# Nanobody variants against a carrier domain-containing protein

The target is a carrier domain-containing protein from Candidatus Paceibacterota.

Target sequence: MTAAAAILAQVSNTIAEITGNDIEEVVAEALFEDDLGMSELELEKVIRTLNKKLGINLQLETVLSEGIEDVGALAQMVAEETELG

Starting nanobody, numbered sequentially along the chain: QVQLQESGGGLVQAGGSLRLSCAASGRTDSILVMGWFRKAPGKEREFVAAIELDFDYTYYADSVKGRFAFSRDNAKNTVYLQMNSLKPEDTAVYYCVAYALVPGDSGRNTVYEYWGQGTQVTVSS

Co-folded model of the target and the binder:
């Protein structure tokens, strides 16, 4: 486990709780829409929750414009919004 | 600023059990994940197990799945690793680790990695 893996765990647990997917399904490779059935509204809620939990200010429009479509890619973007120590 | 204190290590015969404890102090409300690593002589430090503290999802290395189990006491900021069916290959110094969210100088939060001092587990055949 690394600091980056700790961030992935936070992203994954947030997605699982908001979407109702089992945590075992919320793997780094999972696609938001095709694998997890996540709507854009749910993605926005995930982003807002992560911002509050982690004290960051990630924007939905940034996530969409960067083409972020899977759990791992979001986790990487979230990690870049923090300083890993 | 998180301090970690491990306990529960010792000498045990193969097939036996030990329970490791890790008590966290300091800024414990900032901890996102707690876990265990181990270091055996001549080997690299390896991941053993972790728990994320929002929903208690647990993660295990393949070598310990089914034998080791995580739990915690929310009121005491303490996690436990129950180690069953111990094998000589489990002999190592076990380190508690915490990943915590700390305000950085730039106004951005930082995920910091904190380590305990380690506790020796020795499994004799």
């Amino acid at each position: 486990m690394t600091a980056a893996a700790a961030i992935l765990a936070q992203v994954s647990n947030t997605i699982a709780e908001i979407t109702g997917n089992d945590i075992e399904e919320v793997v780094a490779e999972a696609l938001f829409e095709d694998d997890l059935g996540m709507s854009e509204l749910e993605l926005e809620k995930v982003i807002r929750t992560l911002n509050k939990k982690l004290g960051i200010n990630l924007q939905l429009e940034t996530v969409l414009s960067e083409g972020i479509e899977d759990v791992g890619a979001l986790a990487q973007m979230v990690a870049e919004e923090t300083e890993l120590g | 600023q998180v301090q970690l204190q491990e306990s529960g290590g010792g000498l045990v015969q193969a097939g036996g059990s030990l329970r490791l404890s890790c008590a966290a102090s300091g800024r414990t409300d900032s901890i996102l994940v707690m876990g265990w690593f181990r270091k055996a002589p001549g080997k690299e430090r390896e991941f053993v197990a972790a728990i994320e503290l929002d929903f208690d999802y647990t993660y295990y290395a393949d070598s310990v799945k089914g034998r080791f189990a995580f739990s915690r006491d929310n009121a005491k900021n303490t996690v436990y690793l129950q180690m069953n069916s111990l094998k000589p290959e489990d002999t190592a110094v076990y380190y508690c680790v915490a990943y915590a969210l700390v305000p950085g100088d730039s106004g951005r939060n930082t995920v910091y990695e904190y380590w305990g001092q380690g506790t020796q587990v020795t499994v004799s055949s």

All structures and binding outcomes described here are computed predictions, and none comes from an experiment.

## CDR2 and CDR3 at the target's helices and C-terminal loop

The CDR2 mutation E52D makes the nanobody far less likely to bind, by the model. Binder Glu52 rests against target Asn13 and hydrogen-bonds to it. Aspartate keeps the charge with a shorter reach, but the variant cannot be placed reliably, so the cause is uncertain. The starting design remains the parent sequence, the best so far and the basis for comparison.

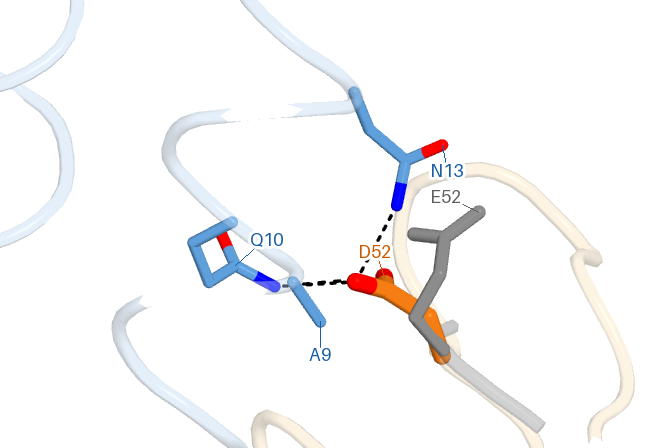
E52D near target Ala9, Gln10 and Asn13, with the old side chain gray, the new one orange and target residues blue. Here and below, any dashes link polar atoms that lie close in one sampled model; the text follows the consensus of the predictions, so the two can differ.

Combining G104L, S106D and N109F in CDR3 weakens the modelled interaction, and the set is dropped. Binder Ser106 and Asn109 lose their hydrogen bonds to target Glu83, and Phe109 lies against target Gly55 instead. Leu104 and Asp106 only graze target Gly85, while binder Arg108 loses backbone bonds nearby. Disruption of this polar network is a likely cause, though no single mutation can be blamed.

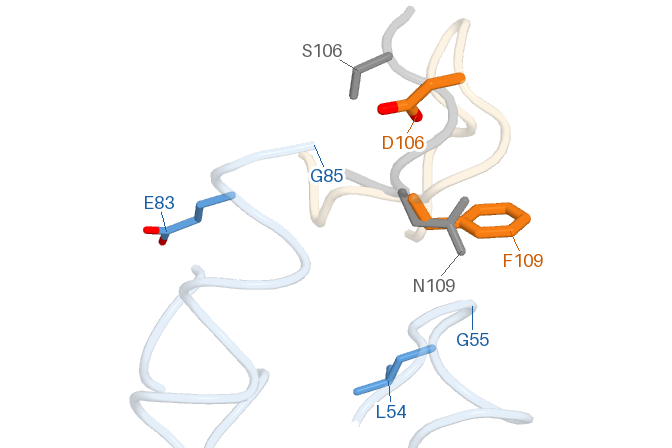
N109F and S106D with target Leu54, Gly55, Glu83 and Gly85.

Y59E in CDR2 comes out behind in the prediction and is not kept. The tyrosine covers target Ala9, whereas glutamate only brushes target Met1. Binder Glu52 gains bonds to target Gln10 and Lys53, but binder Arg108 loses those to the target's Glu80 and Thr82 backbone. Leaving Ala9 uncovered may contribute.

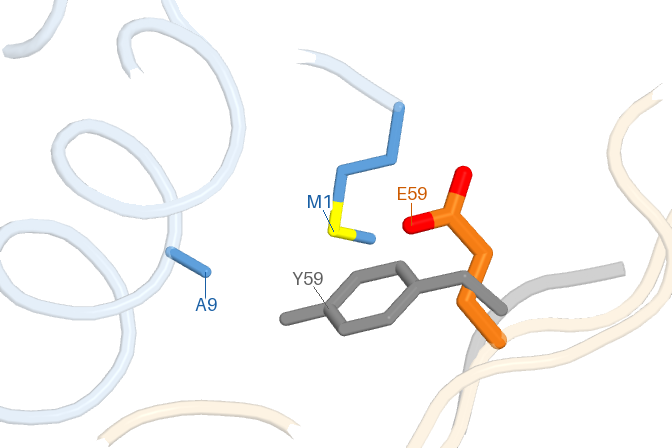
Y59E with target Met1 and Ala9.

Y57H, also in CDR2, is disfavored by the calculation and set aside. Binder Tyr57 lies against target Asn13 and Ile23 and hydrogen-bonds to Glu17. Histidine keeps only the Ile23 contact, probably because its smaller ring cannot span the site.

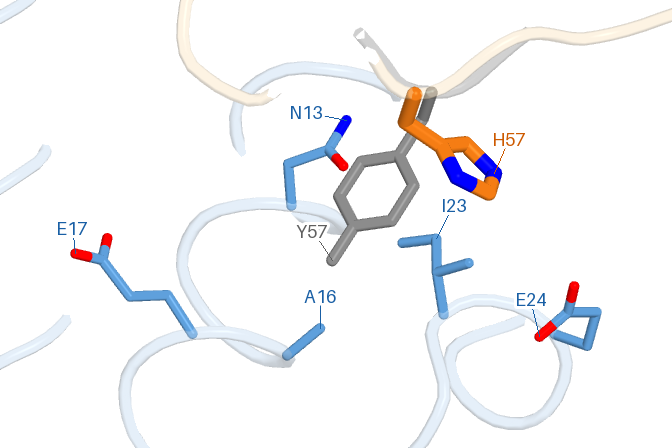
Y57H with target Asn13, Ala16, Glu17 and Ile23.

With V111T in CDR3, the modelled interaction gets much weaker, and valine stays. Binder Val111 nestles against target Ala3 and Ile7, while the threonine variant has no dependable placement. The two side chains are similar in shape, which suggests that this nonpolar patch accommodates a hydroxyl poorly.

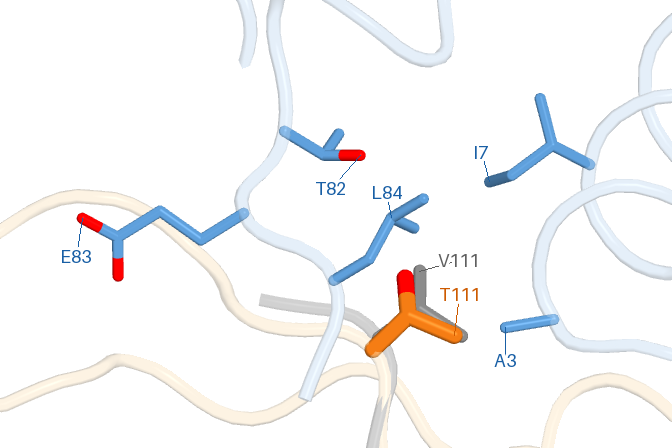
V111T with target Ala3, Ile7 and Glu83.

## Aromatic and aliphatic contacts along the N-terminal helix

F55R in CDR2 falls far behind in the prediction and is discarded. Binder Phe55 lies over target Asn13 and Glu17. Although arginine could in principle pair with Glu17, no reliable complex emerges, so the flat ring may matter more here than charge.

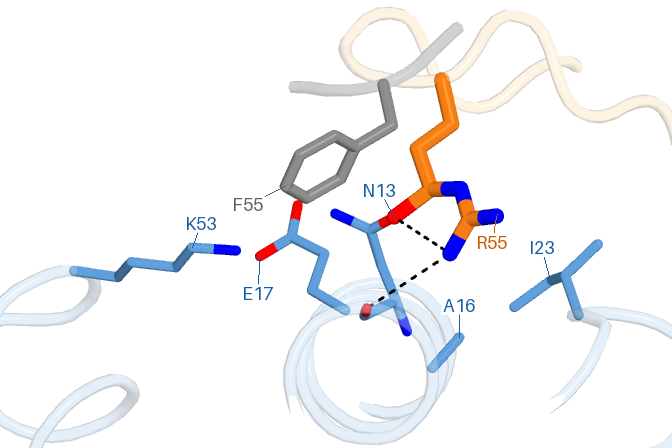
F55R with target Asn13, Glu17 and Lys53.

The variant carrying L32F, Y99D and T110P is far less likely to bind, by the model, and is dropped. In the parent sequence, CDR1 Leu32 meets target Gln10 and Leu54, CDR3 Tyr99 covers the target's N-terminus, and CDR3 Thr110 touches target Glu83. The variant has no trustworthy placement, and the effects of added bulk, charge and backbone rigidity cannot be separated.

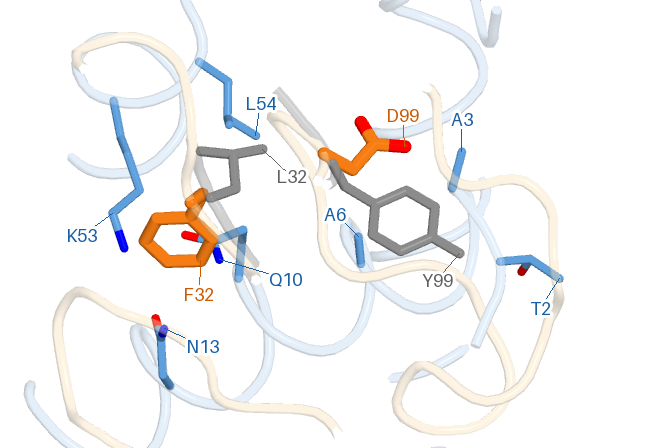
L32F and Y99D, laid onto the parent's pose, with target Ala3, Ala6, Gln10 and Leu54.

F55L is strongly disfavored by the calculation, so phenylalanine stays. Leucine still contacts target Asn13 and Glu17, but neighboring binder Tyr57 loses its hydrogen bond to Glu17. That loss hardly explains so large a drop. Taken with F55R, the result points to a need for the aromatic ring.

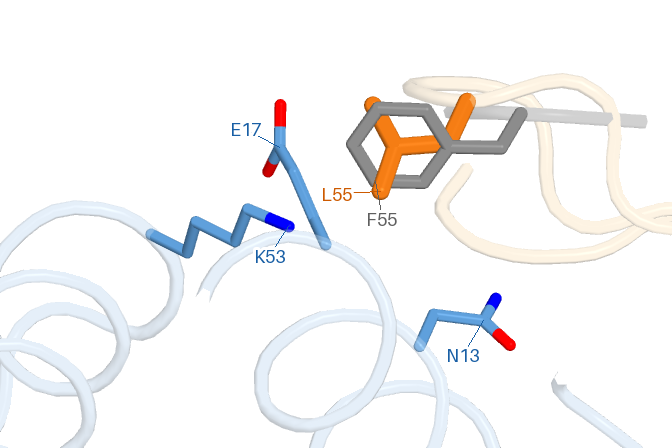
F55L with target Asn13, Glu17 and Lys53.

Y99V weakens the modelled interaction and is not retained. Binder Tyr99 hydrogen-bonds to the backbone of target Met1 and lies across Met1, Thr2, Ala3 and Ala6. Valine reaches only Thr2 and Ala6, and binder Val111 loses target Ile7. New contacts from binder Tyr112 and Glu113 apparently do not compensate.

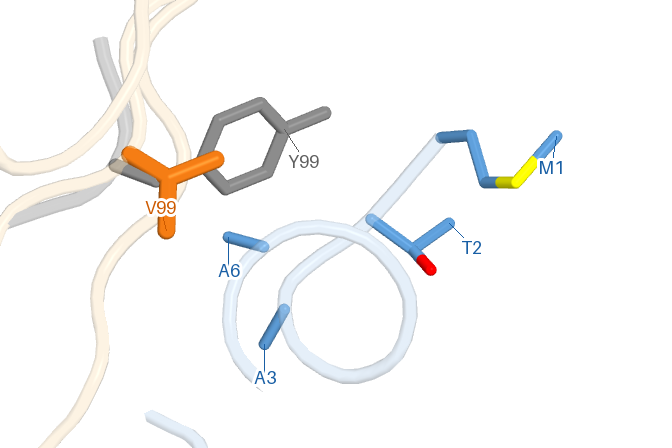
Y99V with target Met1, Thr2, Ala3 and Ala6.

Y57K comes out far behind in the prediction and is abandoned. Lysine offers a charge complementary to target Glu17, yet the model finds no convincing arrangement. A flexible chain probably cannot replace the tyrosine ring against target Asn13 and Ile23.

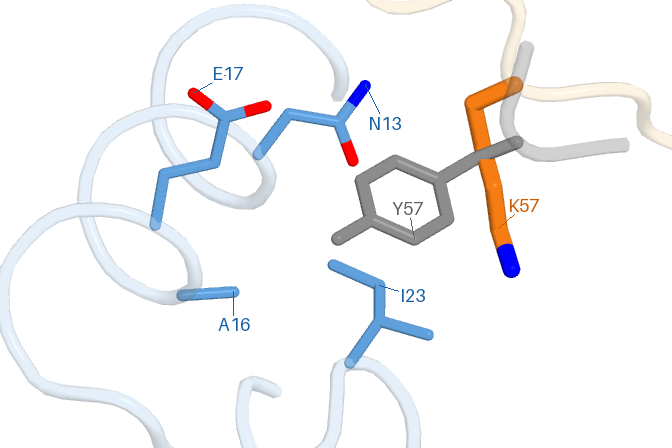
Y57K with target Asn13, Ala16, Glu17 and Ile23.

T58K in CDR2 leaves the nanobody less likely to bind, by the model, and the parent sequence stands. Neither side chain has a lasting contact with the target. Binder Ala50 gains a contact with target Met1 and binder Tyr59 a bond to target Asn13, so the contacts do not explain the decline.

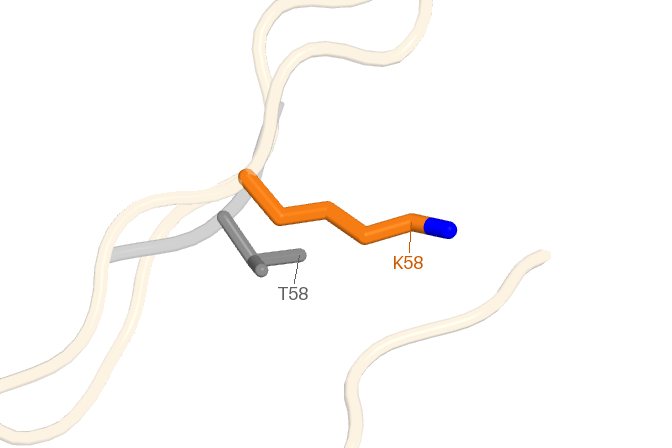
T58K, with no target residue close enough to be drawn.

For L32Q, the modelled interaction is much weaker, and leucine is kept. Binder Leu32 sits against target Gln10 and Leu54, while the glutamine variant cannot be positioned with confidence. A polar amide is presumably a poor partner for Leu54.

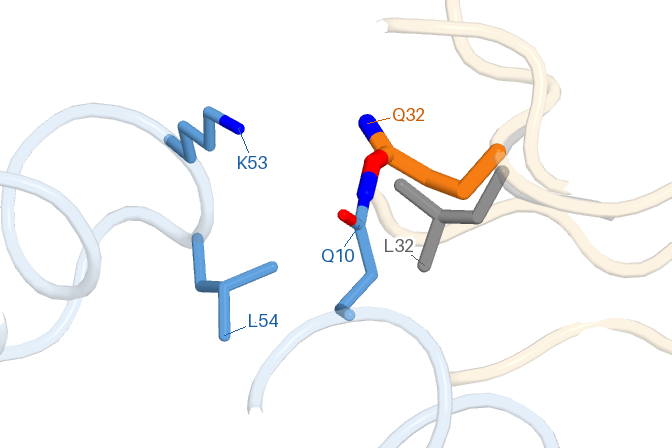
L32Q with target Gln10, Lys53 and Leu54.

Y99L is heavily disfavored by the calculation and is dropped. No reliable complex is obtained. Like valine, leucine lacks the ring and hydroxyl that tyrosine presents to the target's N-terminus, though why it fares worse than valine is unclear.

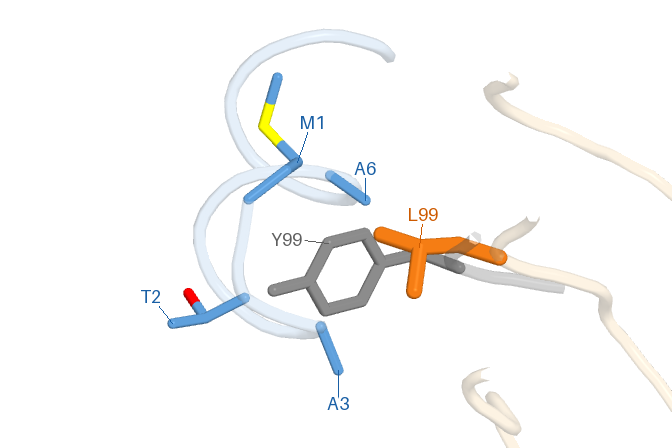
Y99L with target Met1, Thr2, Ala3 and Ala6.

## Around target Met1, Ala9 and Asn13

Together, V33M, Y59E and L101V come out ahead in the prediction, and this variant becomes the parent sequence. In CDR1, Val33 meets only target Ala6, whereas Met33 also reaches Met1 and Ala9. Glu59 again leaves Ala9, and CDR3 Val101 keeps leucine's contact with target Leu54. Binder Glu52 trades its hydrogen bond to target Asn13 for a salt bridge with Lys53.

Since Y59E alone is disfavored, methionine may be supplying the nonpolar cover that tyrosine provided. No variant isolates that contribution.

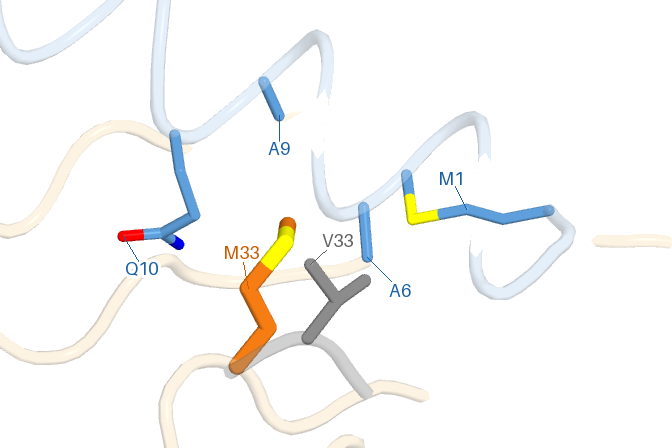
V33M with target Met1, Ala6, Ala9 and Gln10.

E52D, made on this new parent sequence, strengthens the modelled interaction and is carried forward. Binder Asp52 gives up the salt bridge to target Lys53 and hydrogen-bonds to Gln10 and Asn13, while binder Phe55 gains contact with target Thr14. The same mutation is strongly disfavored in the starting design, so the shorter acid seems to fit only once its surroundings have changed.

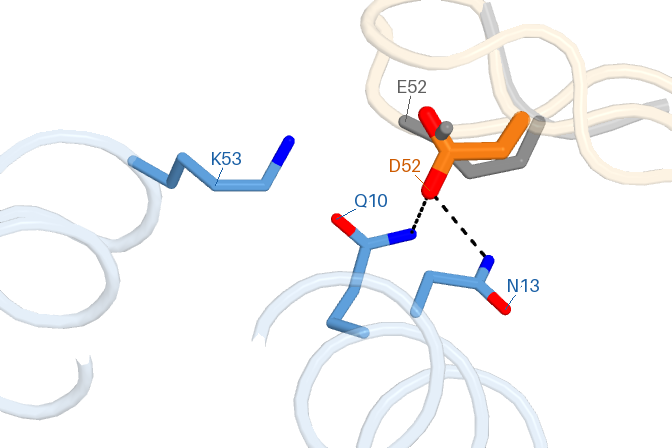
E52D with target Gln10, Asn13 and Lys53.

## CDR3 at the target's termini and CDR2 at Glu17

D105P is disfavored by the calculation and is not kept. The backbone of binder Asp105 hydrogen-bonds to target Glu83, which proline only skims. Proline has no backbone NH and restricts the loop's shape, and either could account for the loss.

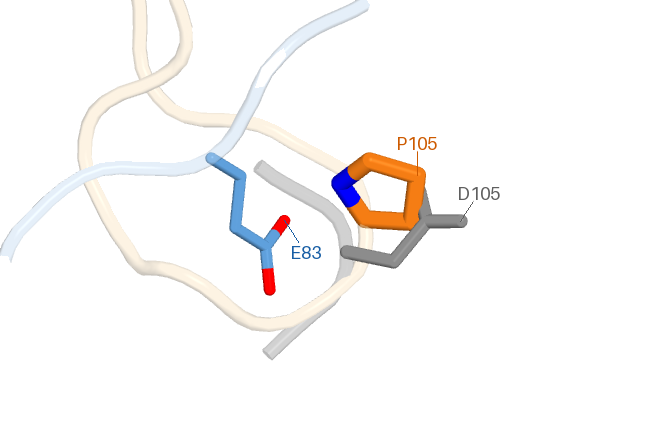
D105P with target Glu83.

With E113L, the nanobody is more likely to bind, by the model, and the variant becomes the parent sequence. Binder Glu113 hydrogen-bonds to the backbone of target Ala3, while leucine makes a nonpolar contact with that residue. This plausibly extends the hydrophobic patch at binder Val111. Elsewhere, binder Glu59 settles against target Met1, and binder Asp52 loses its bond to target Gln10.

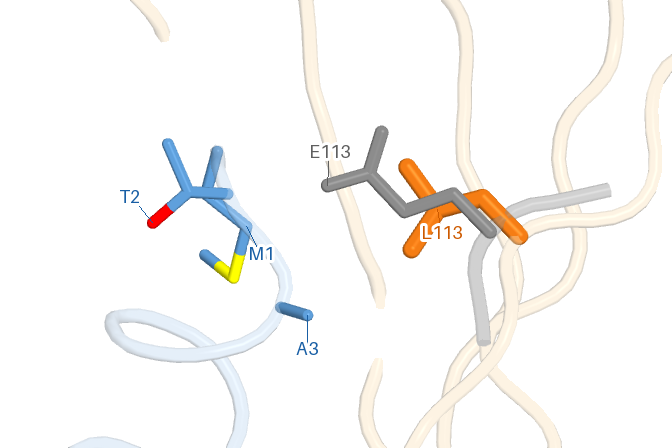
E113L with target Met1, Thr2 and Ala3.

Y57R comes out behind in the prediction, so tyrosine stays. Here binder Tyr57 touches target Asn13, Ala16, Glu17 and Ile23, and hydrogen-bonds to the side chain and backbone of Glu17. Arginine forms a salt bridge with Glu17 but loses the backbone bond and the Ile23 contact. As with histidine and lysine, the replacement seems unable to match tyrosine's combination of broad surface and hydrogen bonding.

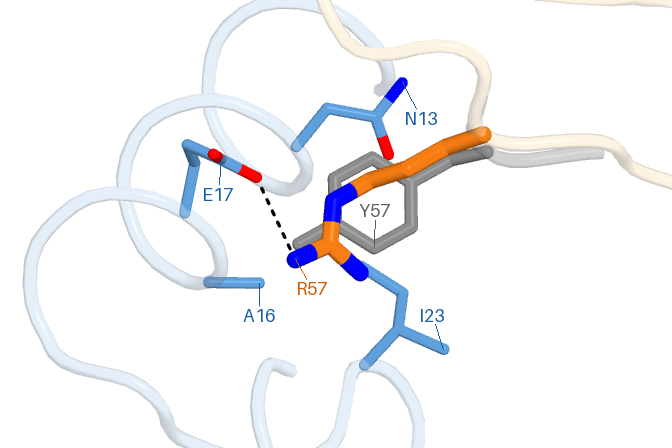
Y57R with target Asn13, Ala16, Glu17 and Ile23.

## The interface as a whole

The best design carries V33M, E52D, Y59E, L101V and E113L. It comes out far ahead of the starting nanobody in the prediction, and its interface is modelled with confidence.

Final sequence: QVQLQESGGGLVQAGGSLRLSCAASGRTDSILMMGWFRKAPGKEREFVAAIDLDFDYTEYADSVKGRFAFSRDNAKNTVYLQMNSLKPEDTAVYYCVAYAVVPGDSGRNTVYLYWGQGTQVTVSS

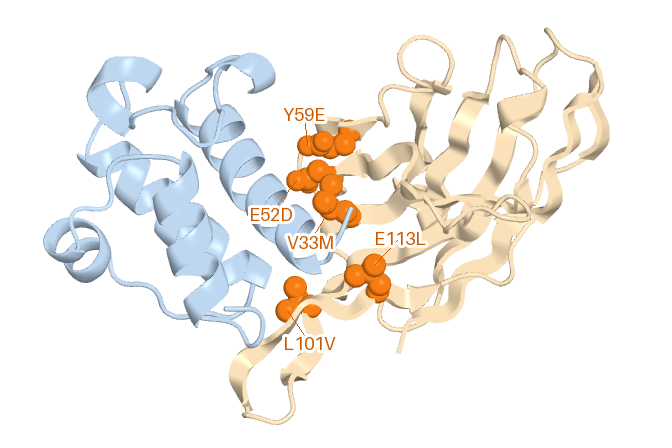
The final complex, with the target pale blue, the binder pale orange and side chains that differ from the start as orange spheres.

The predictions favor nonpolar cover at the beginning of the target's N-terminal helix. Binder Met33 spans target Met1, Ala6 and Ala9, binder Val111 and Leu113 meet target Ala3, and binder Tyr99 adds a ring and a hydrogen bond at target Met1. Target Leu54 is met by aliphatic side chains at binder positions 32 and 101.

Farther along the helix, the calculation prefers binder Phe55 and Tyr57 over target Asn13 and Glu17. Binder Asp52 bonds to target Asn13, and binder Asp54 pairs with target Lys53. Asp52 and Glu59 are favored only in designs that also carry Met33 and Val101. At the target's C-terminal end, binder Asp105, Ser106, Arg108 and Asn109 supply hydrogen bonds to Glu83 and the nearby backbone.

The predictions argue against polar side chains at binder positions 32 and 111, aliphatic replacements for Phe55 or Tyr99, and proline at position 105. They also disfavor exchanging the ring at position 55 or 57 for a positive charge, even with target Glu17 close by.